Biochemist: This site on a Mesorhizobium RNA ligase family protein mixes greasy side chains with acidic ones and exposed backbone. How does an antibody Fv cover the grease without stranding the polar groups?

The target: MSKRAKVNGGRLEFIPPQIPTPVERLPEDEGWVHEANLDGYRTQLIINNGAVRLYSKNGRDWTTKYWPIALAVDLPCRTAILDGEVIVPGEQGAPDCPALEAAIWNEPSRLVFVAFDILHLDGRDLASLPLLQRKHALWQLIEPGLGKIQYSEHFQGSALAIFRTGGKMGLEGIISKRADSRYRSGPSETWLKAKYFEEADF

The starting Fv: VH: QVQLQQPGTELVNPGASLKMSCKTSGYTFTNYVMHWVKQTPGQGLEWIGAIIVYTGRTSYSQKFKGKATLTTDTSSSTAYMQLSSLTSEDSAVYYCARQRRRSFKYWGQGTSVTVSS VL: QIVLTQSPSSLAVSVGEKVTLSCKSSQSLFLLFALKNSLAWYQQKSGRSPKLLLHWASTRESGVPDRFTGSGSGTDFTLTISSVKAEDLAVYYCQQSYDNTITFGGGTKLEIK

Predicted structure:
């Protein structure tokens, strides 16, 4: 029983992440929204009364490695738990993230945290809310900030149309999420992913 | 209802410093980023920098580092920009603009600065 | 250091004509995490502050007439006015917000014959 305790009722501990399920075909119906698959390092950012910590998907504390992101946190909240990925802008899509690993060691000022979910805000547990309500709260929180904390947009409509447009610009995959789903740790049927290479195999 | 009020005209001597104000109303001042933009007649718009009111953190265009200093007074909901060591090249209209979705929906009316040569 | 180049620098058209204004960026403005281009368009009438017309390259601000449309992606962007009115006399600017810095294009002056 040594898995990290889940956040229930607003406590500020690491929450094991929700894991998208790989699929060959993304859903087309209106109950889904779509986000870019960023192929970075899954990261949980925790703000606790001025203290900022960044955790890997396994709950390891990576705050020192991500120090430029930690210093750049300037959001209008006392406490928050953000779910997202650390990336190097313009370097997505490579297997094993070699540019990201090199930047972590040599150029951490290039790192950006891209948030796509929020699990806690100022004493409120948000994980039980529908995804779109969580993303709306996240957007409102991030918009007043600058720079290294970015918001991952979501889109309705055809995932294939998004692939065609994004593929010309280097998009490597899409995460489709049930718009009304709650956040739940572990493997998920409400978060689905497809990679461009898998979909376009010849 | 969002308003950004700036003084209309400033006439200043070369070498002096000038601190100009942008008084805000109609929104929660500390929840937004304030930007400053220079417009030279016939030259268009140049971004000077930004201040995150909540934290006081600033970011400047490289051209304006050492020239401009951005501050706020949250008790009066007012943003300030100070320009140092004025020259005739600093004669311009200066706007404050509030960020929304990484663009500027709300602008002050601008302060016209003339540095007498 | 992202440079935006607008063309033409000026043009004169008659009321009712279609106008196309160009903005070219020195690098792609496409944000993968937003699936959108970080570009805005402004209209500035003489003696007034700039007015935001479009953000995300093509998303019209509330209250902006339908005749204003934005298109393009990556490095090449276009503002189109489908049927110019006399009140559209202005300078039009593009602006990027791809990184922590902001740059504007040099502007296009639209005159009415």
């Amino acid at each position: 029983m040594s898995k990290r305790a889940k956040v229930n009722g607003g406590r500020l501990e690491f929450i094991p992440p929700q894991i998208p399920t790989p699929v060959e075909r993304l859903p087309e119906d209106e109950g889904w929204v779509h986000e870019a698959n960023l192929d970075g390092y899954r990261t949980q950012l925790i703000i606790n009364n001025g203290a900022v910590r960044l955790y890997s998907k396994n709950g390891r504390d990576w705050t020192t490695k991500y120090w430029p992101i930690a210093l750049a946190v300037d959001l209008p909240c006392r406490t928050a738990i953000l779910d997202g990925e650390v990336i190097v802008p313009g370097e997505q899509g490579a297997p094993d993230c070699p540019a990201l690993e090199a930047a972590i060691w040599n150029e951490p000022s290039r790192l950006v945290f891209v948030a796509f979910d929020i699990l806690h805000l100022d004493g409120r547990d948000l994980a039980s809310l529908p995804l779109l309500q969580r993303k709306h709260a996240l957007w409102q929180l991030i918009e007043p900030g600058l720079g290294k904390i970015q918001y991952s947009e979501h889109f309705q409509g055809s995932a294939l149309a998004i692939f065609r447009t994004g593929g010309k610009m280097g998009l490597e995959g899409i995460i489709s999420k049930r718009a009304d789903s709650r956040y739940r740790s572990g493997p998920s049927e409400t978060w689905l992913k497809a990679k461009y290479f898998e979909e376009a195999d010849f | 209802q969002v308003q950004l009020q700036q003084p209309g005209t400033e006439l200043v001597n070369p070498g002096a410093s000038l601190k100009m104000s942008c008084k805000t109303s109609g929104y929660t001042f500390t929840n937004y980023v304030m930007h400053w933009v220079k417009q030279t007649p016939g030259q268009g718009l140049e971004w000077i920098g930004a201040i995150i009111v909540y934290t006081g953190r600033t970011s400047y265009s490289q051209k304006f580092k050492g020239k401009a200093t951005l501050t706020t007074d949250t008790s009066s909901s007012t943003a300030y920009m100070q320009l140092s060591s004025l020259t005739s090249e600093d004669s311009a209209v200066y706007y404050c603009a509030r960020q929304r979705r990484r663009s500027f929906k709300y602008w002050g009316q601008g302060t016209s600065v003339t540095v007498s040569s | 250091q992202i440079v935006l180049t607008q063309s033409p620098s000026s043009l004169a058209v008659s009321v009712g004509e279609k106008v196309t204004l160009s903005c070219k960026s020195s690098q792609s403005l496409f944000l993968l995490f937003a699936l959108k281009n970080s570009l805005a368009w402004y209209q500035q009438k003489s003696g007034r502050s700039p007015k935001l017309l479009l953000h995300w390259a093509s998303t019209r601000e509330s209250g902006v007439p339908d005749r204003f449309t934005g298109s393009g992606s990556g490095t090449d962007f276009t503002l189109t006015i489908s049927s110019v009115k006399a009140e559209d006399l202005a300078v039009y600017y593009c602006q990027q917000s791809y990184d922590n810095t902001i740059t504007f294009g040099g502007g296009t002056k639209l005159e009415i014959k």

Structural biologist: We can follow that through edits to the template, the best design so far. Every structure and effect here is predicted, and none is measured. H: and L: mark the antibody's heavy and light chains, each numbered sequentially; unprefixed residues are the target's.

Biochemist: What happens with H:Arg101Lys and L:Phe33Val together?

Structural biologist: Predicted affinity decreases sharply, and no reliable pose remains. In the template, H:Arg101 in CDR-H3 rests against Trp139 and hydrogen-bonds through its backbone to Glu143. L:Phe33 in CDR-L1 contacts Leu38, Val114 and Gln150 and pairs backbones with Glu153. Both replacements are smaller and may cover less surface, but either could be responsible.

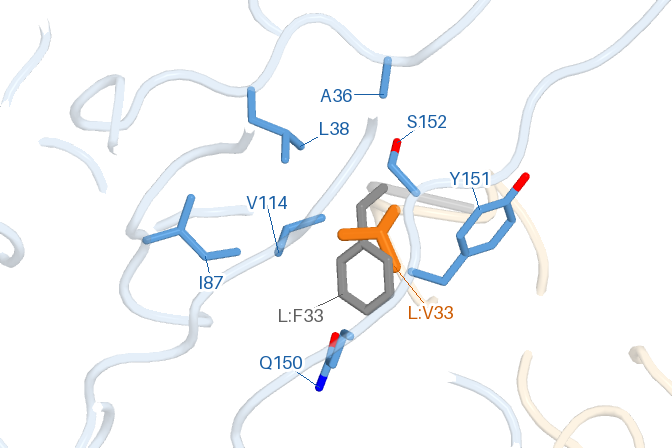
L:Phe33Val near Leu38, Val114 and Gln150, with the old side chain gray, the new one orange and target residues blue. These views use one predicted model apiece and draw its polar contacts as dashes; only those that persist from model to model count as bonds in the text.

Biochemist: And L:Leu35Ile, also in CDR-L1?

Structural biologist: It decreases predicted affinity and leaves the pose uncertain. The leucine lies against Ala36, Phe155 and Leu171. Isoleucine is just as greasy but branches nearer the backbone, so shape probably matters here.

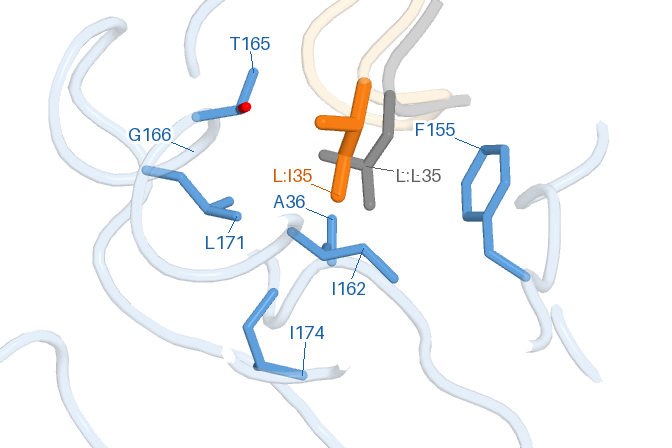
L:Leu35Ile beside Ala36, Phe155 and Leu171.

Biochemist: What about L:Phe33Trp with L:Asn100Glu?

Structural biologist: Predicted affinity increases, and both edits enter the template. Tryptophan keeps phenylalanine's contacts, reaches Ile87 and Pro89, and adds a hydrogen bond to Gln150. In CDR-L3, L:Glu100 touches Leu146 where asparagine touched Gly147. A larger ring with a hydrogen-bond donor plausibly suits this mostly hydrophobic pocket, though the edits share the credit.

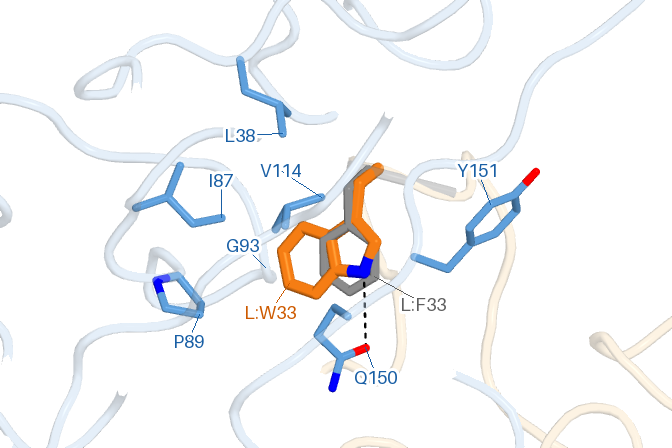
L:Phe33Trp among Leu38, Ile87, Pro89, Val114 and Gln150.

Biochemist: How does H:Ile52Met fare in CDR-H2?

Structural biologist: It increases predicted affinity and is carried forward. Isoleucine touches Asp74 and Leu146; methionine touches Asp74 and Pro76. Nearby, H:Tyr32 meets Pro144, while H:Gln99 gains Leu146 and a hydrogen bond to the Pro144 backbone. The flexible, unbranched side chain may let neighboring loops settle closer.

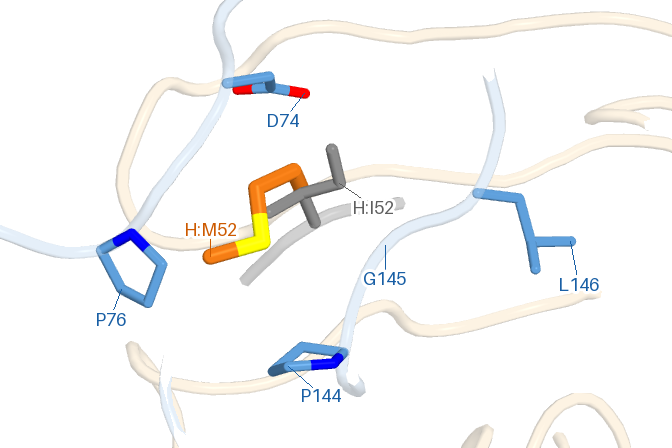
H:Ile52Met with Asp74, Pro76 and Leu146.

Biochemist: Suppose we combine H:Arg57Glu and L:Trp33Tyr.

Structural biologist: There is a large decrease in predicted affinity, with no trustworthy pose. In this template, H:Arg57 of CDR-H2 lies against Asp74 and hydrogen-bonds to the Leu71 backbone. Glutamate would bring like charge toward Asp74, and tyrosine may fill the tryptophan's pocket less well. This step cannot separate those explanations.

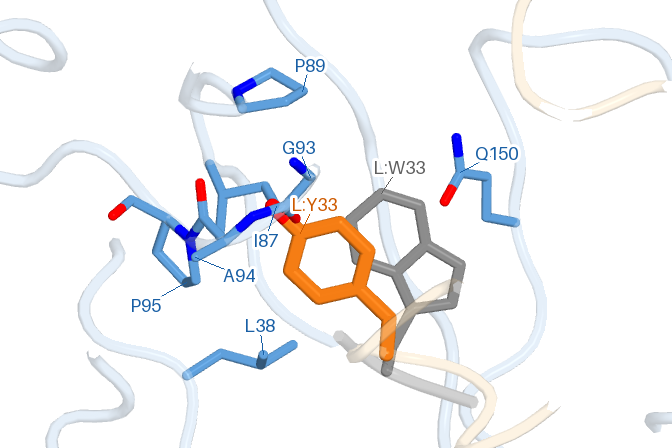
L:Trp33Tyr near Leu38, Ile87 and Gln150.

Biochemist: What does H:Arg102Tyr do in CDR-H3?

Structural biologist: Predicted affinity decreases, so arginine stays. Both residues hydrogen-bond to Gln150, but only arginine also lies along Leu146. H:Tyr32 loses Pro144 and H:Met52 loses Pro76 as well, suggesting that a rigid ring fits less easily than a long, flexible chain.

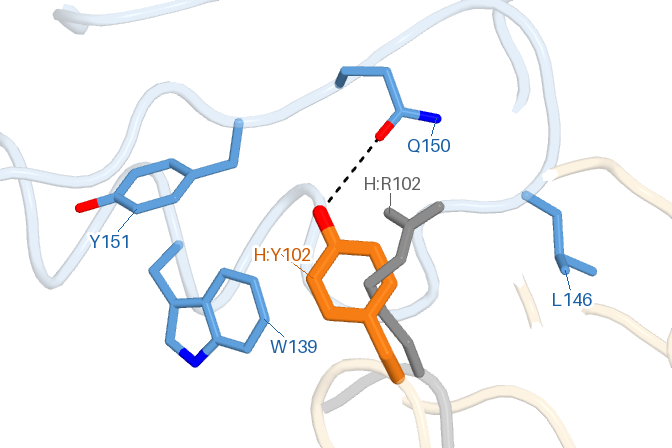
H:Arg102Tyr beside Leu146 and Gln150.

Biochemist: And H:Arg100Glu, in the same loop?

Structural biologist: The edit decreases predicted affinity and is set aside. Arginine only grazes Trp139 and Glu143, and glutamate only grazes Glu143, while H:Tyr32 loses Pro144. Charge could contribute, but such faint contacts explain little.

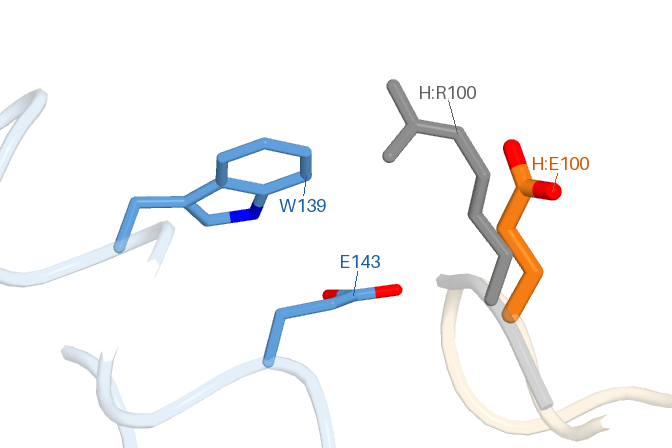
H:Arg100Glu with Trp139 and Glu143.

Biochemist: What comes of H:Val33Ala in CDR-H1?

Structural biologist: An increase in predicted affinity, so alanine joins the template. Valine presses against Pro144, whereas alanine forms a backbone-to-backbone hydrogen bond with it. H:Arg57 gains Ala72, although H:Thr55 loses a hydrogen bond to Asp74 and H:Gln99 loses its own to Pro144. Removing valine's branch may let the backbones approach.

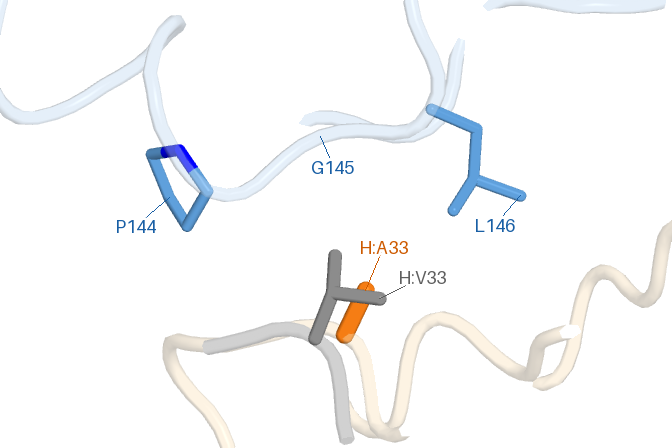
H:Val33Ala beside Pro144, Gly145 and Leu146.

Biochemist: Take H:Gln99Lys, H:Arg100Glu, L:Leu32Ile and L:Ala34Met in one step.

Structural biologist: Together they increase predicted affinity, and all are kept. In CDR-L1, L:Met34 reaches Trp139 and Glu153, where alanine merely brushed Glu153 and Phe155. L:Ile32 keeps Ala94 and Leu171, trading Pro95 for Gly170. H:Lys99 gives up glutamine's hydrogen bonds to the Glu143 and Gly145 backbones and, like H:Glu100, hardly meets Glu143. Methionine's reach may help, but no edit is isolated. H:Arg100Glu was unfavorable alone, so it is either offset here or behaves differently beside lysine.

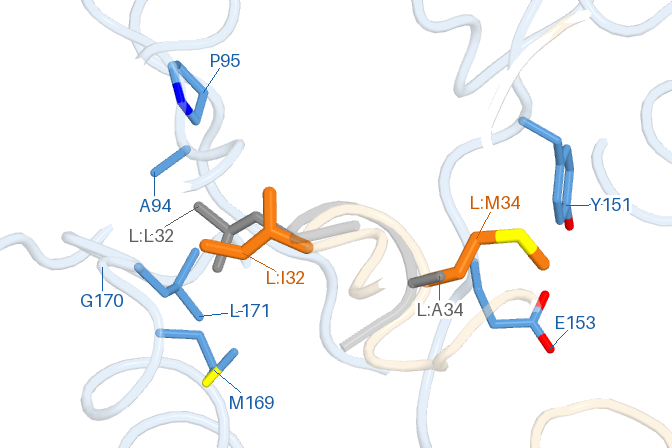
L:Leu32Ile and L:Ala34Met with Ala94, Glu153, Gly170 and Leu171.

Biochemist: What about H:Tyr54Phe in CDR-H2?

Structural biologist: Predicted affinity is essentially unchanged, and the template keeps tyrosine. Both rings rest on Pro76 and Cys77. The hydrogen bond to the Arg78 backbone goes with the hydroxyl, so it apparently contributes little.

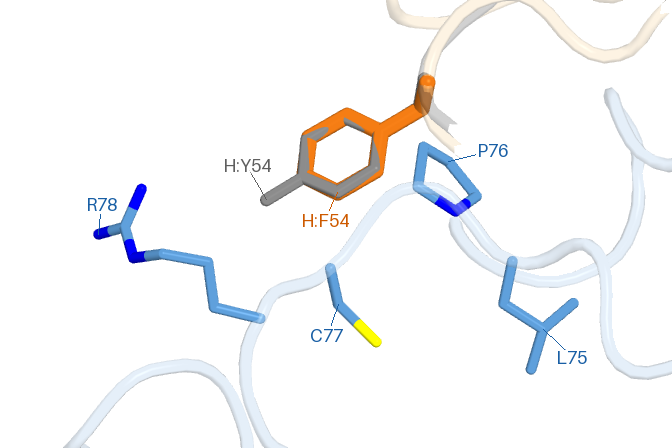
H:Tyr54Phe beside Pro76, Cys77 and Arg78.

Biochemist: And H:Ala50Pro, H:Tyr54Gly, H:Thr55Val and L:Glu100Phe together?

Structural biologist: Predicted affinity decreases steeply. H:Pro50 closes on Leu146, and L:Phe100 adds Lys148 to its Leu146 contact. But H:Gly54 has no lasting contact, H:Val55 leaves Asp74, and H:Ala33 loses its bond to Pro144. Removing the ring and reshaping CDR-H2 may outweigh the new packing, though no single edit can be blamed.

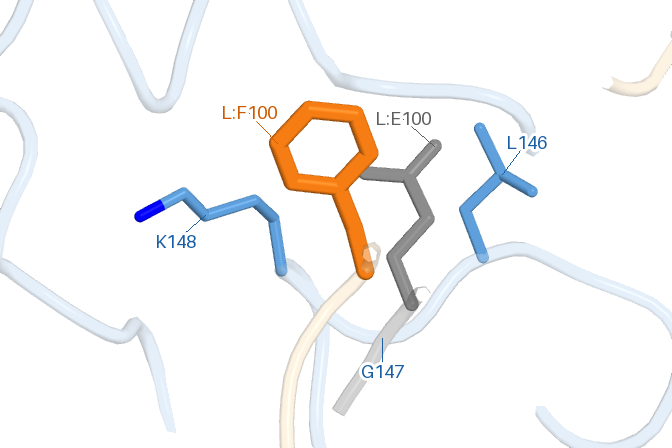
L:Glu100Phe with Leu146, Gly147 and Lys148.

Biochemist: How does H:Ala33Met compare?

Structural biologist: Predicted affinity holds about level, so alanine remains. Methionine exchanges the backbone bond for packing along Pro144, Gly145 and Leu146, while H:Thr55 and H:Arg57 gain hydrogen bonds and shed some packing. Valine's drawback may therefore be branching rather than bulk.

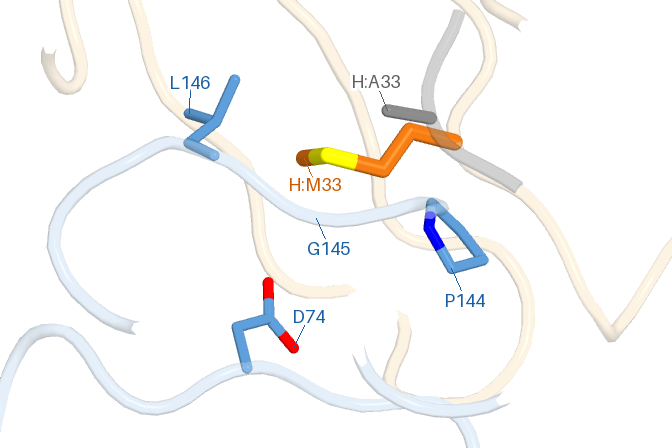
H:Ala33Met along Pro144, Gly145 and Leu146.

Biochemist: What follows from H:Glu100Asp?

Structural biologist: No real change in predicted affinity, and glutamate stays. Where glutamate skims Glu143, aspartate puts its negative charge close by, and L:Met34 loses Trp139. The contacts do not explain why this costs so little.

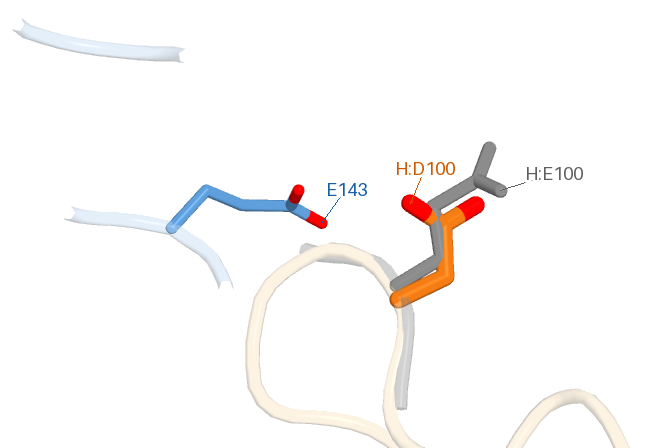
H:Glu100Asp near Glu143.

Biochemist: And H:Ala33Gly with L:Met34Leu?

Structural biologist: The pair leaves predicted affinity about where it was and is not adopted. Glycine keeps the bond to Pro144, which needs no side chain. Leucine meets Tyr151 instead of Trp139 and Glu153. Both seem tolerated, unless their effects cancel.

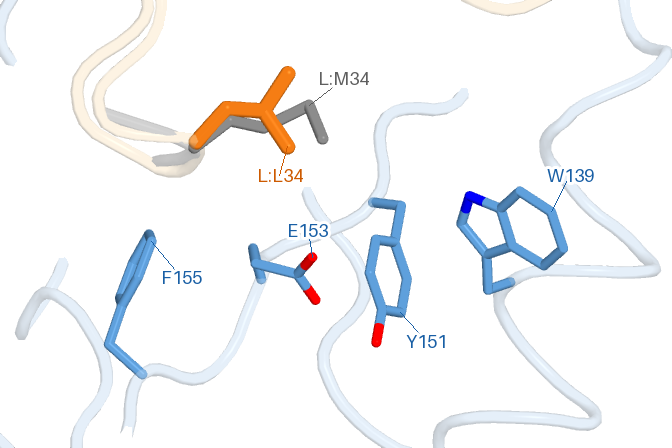
L:Met34Leu among Trp139, Tyr151 and Glu153.

Biochemist: Which design comes out best overall?

Structural biologist: The template carrying H:Val33Ala, H:Ile52Met, H:Gln99Lys, H:Arg100Glu, L:Leu32Ile, L:Phe33Trp, L:Ala34Met and L:Asn100Glu. Its predicted affinity is far above the starting design's, and its interface is modelled with confidence.

Its sequences: VH: QVQLQQPGTELVNPGASLKMSCKTSGYTFTNYAMHWVKQTPGQGLEWIGAIMVYTGRTSYSQKFKGKATLTTDTSSSTAYMQLSSLTSEDSAVYYCARKERRSFKYWGQGTSVTVSS VL: QIVLTQSPSSLAVSVGEKVTLSCKSSQSLFLIWMLKNSLAWYQQKSGRSPKLLLHWASTRESGVPDRFTGSGSGTDFTLTISSVKAEDLAVYYCQQSYDETITFGGGTKLEIK

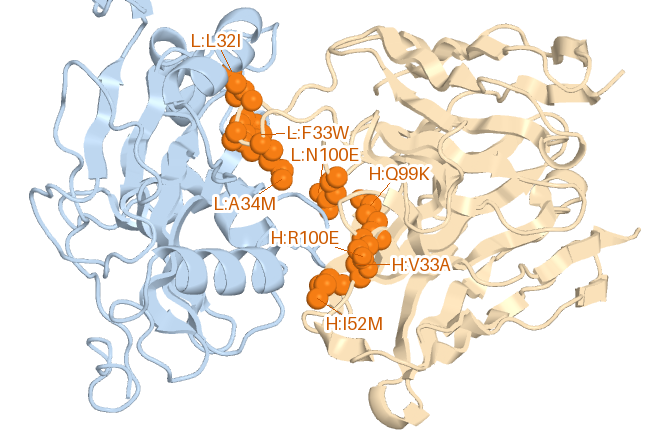
The whole final complex, with the target pale blue, the binder pale orange and side chains that differ from the start as orange spheres.

Biochemist: So what does this target want from a binder?

Structural biologist: The predictions favor a hydrophobic CDR-L1. L:Trp33 sits among Leu38, Ile87 and Val114 and hydrogen-bonds to Gln150 and the Glu153 backbone. Around it, L:Phe30 covers Met169, L:Ile32 meets Leu171, L:Leu35 rests on Phe155, and position L:34 accepts methionine or leucine.

On the heavy chain, they favor a residue without valine's branch at H:33 beside Pro144, flexible H:Met52 by Asp74 and Pro76, and an aromatic ring at H:54, with or without a hydroxyl. They also favor keeping H:Arg57 in its salt bridge with Asp74, H:Arg101 at Glu143 and H:Arg102 at Gln150.

They argue against isoleucine at L:35, tyrosine at H:102 and H:Arg100Glu on its own. Shrinking L:33, shortening H:101, reversing the charge at H:57 and removing the H:54 ring are also suspect, although each appears only alongside other edits.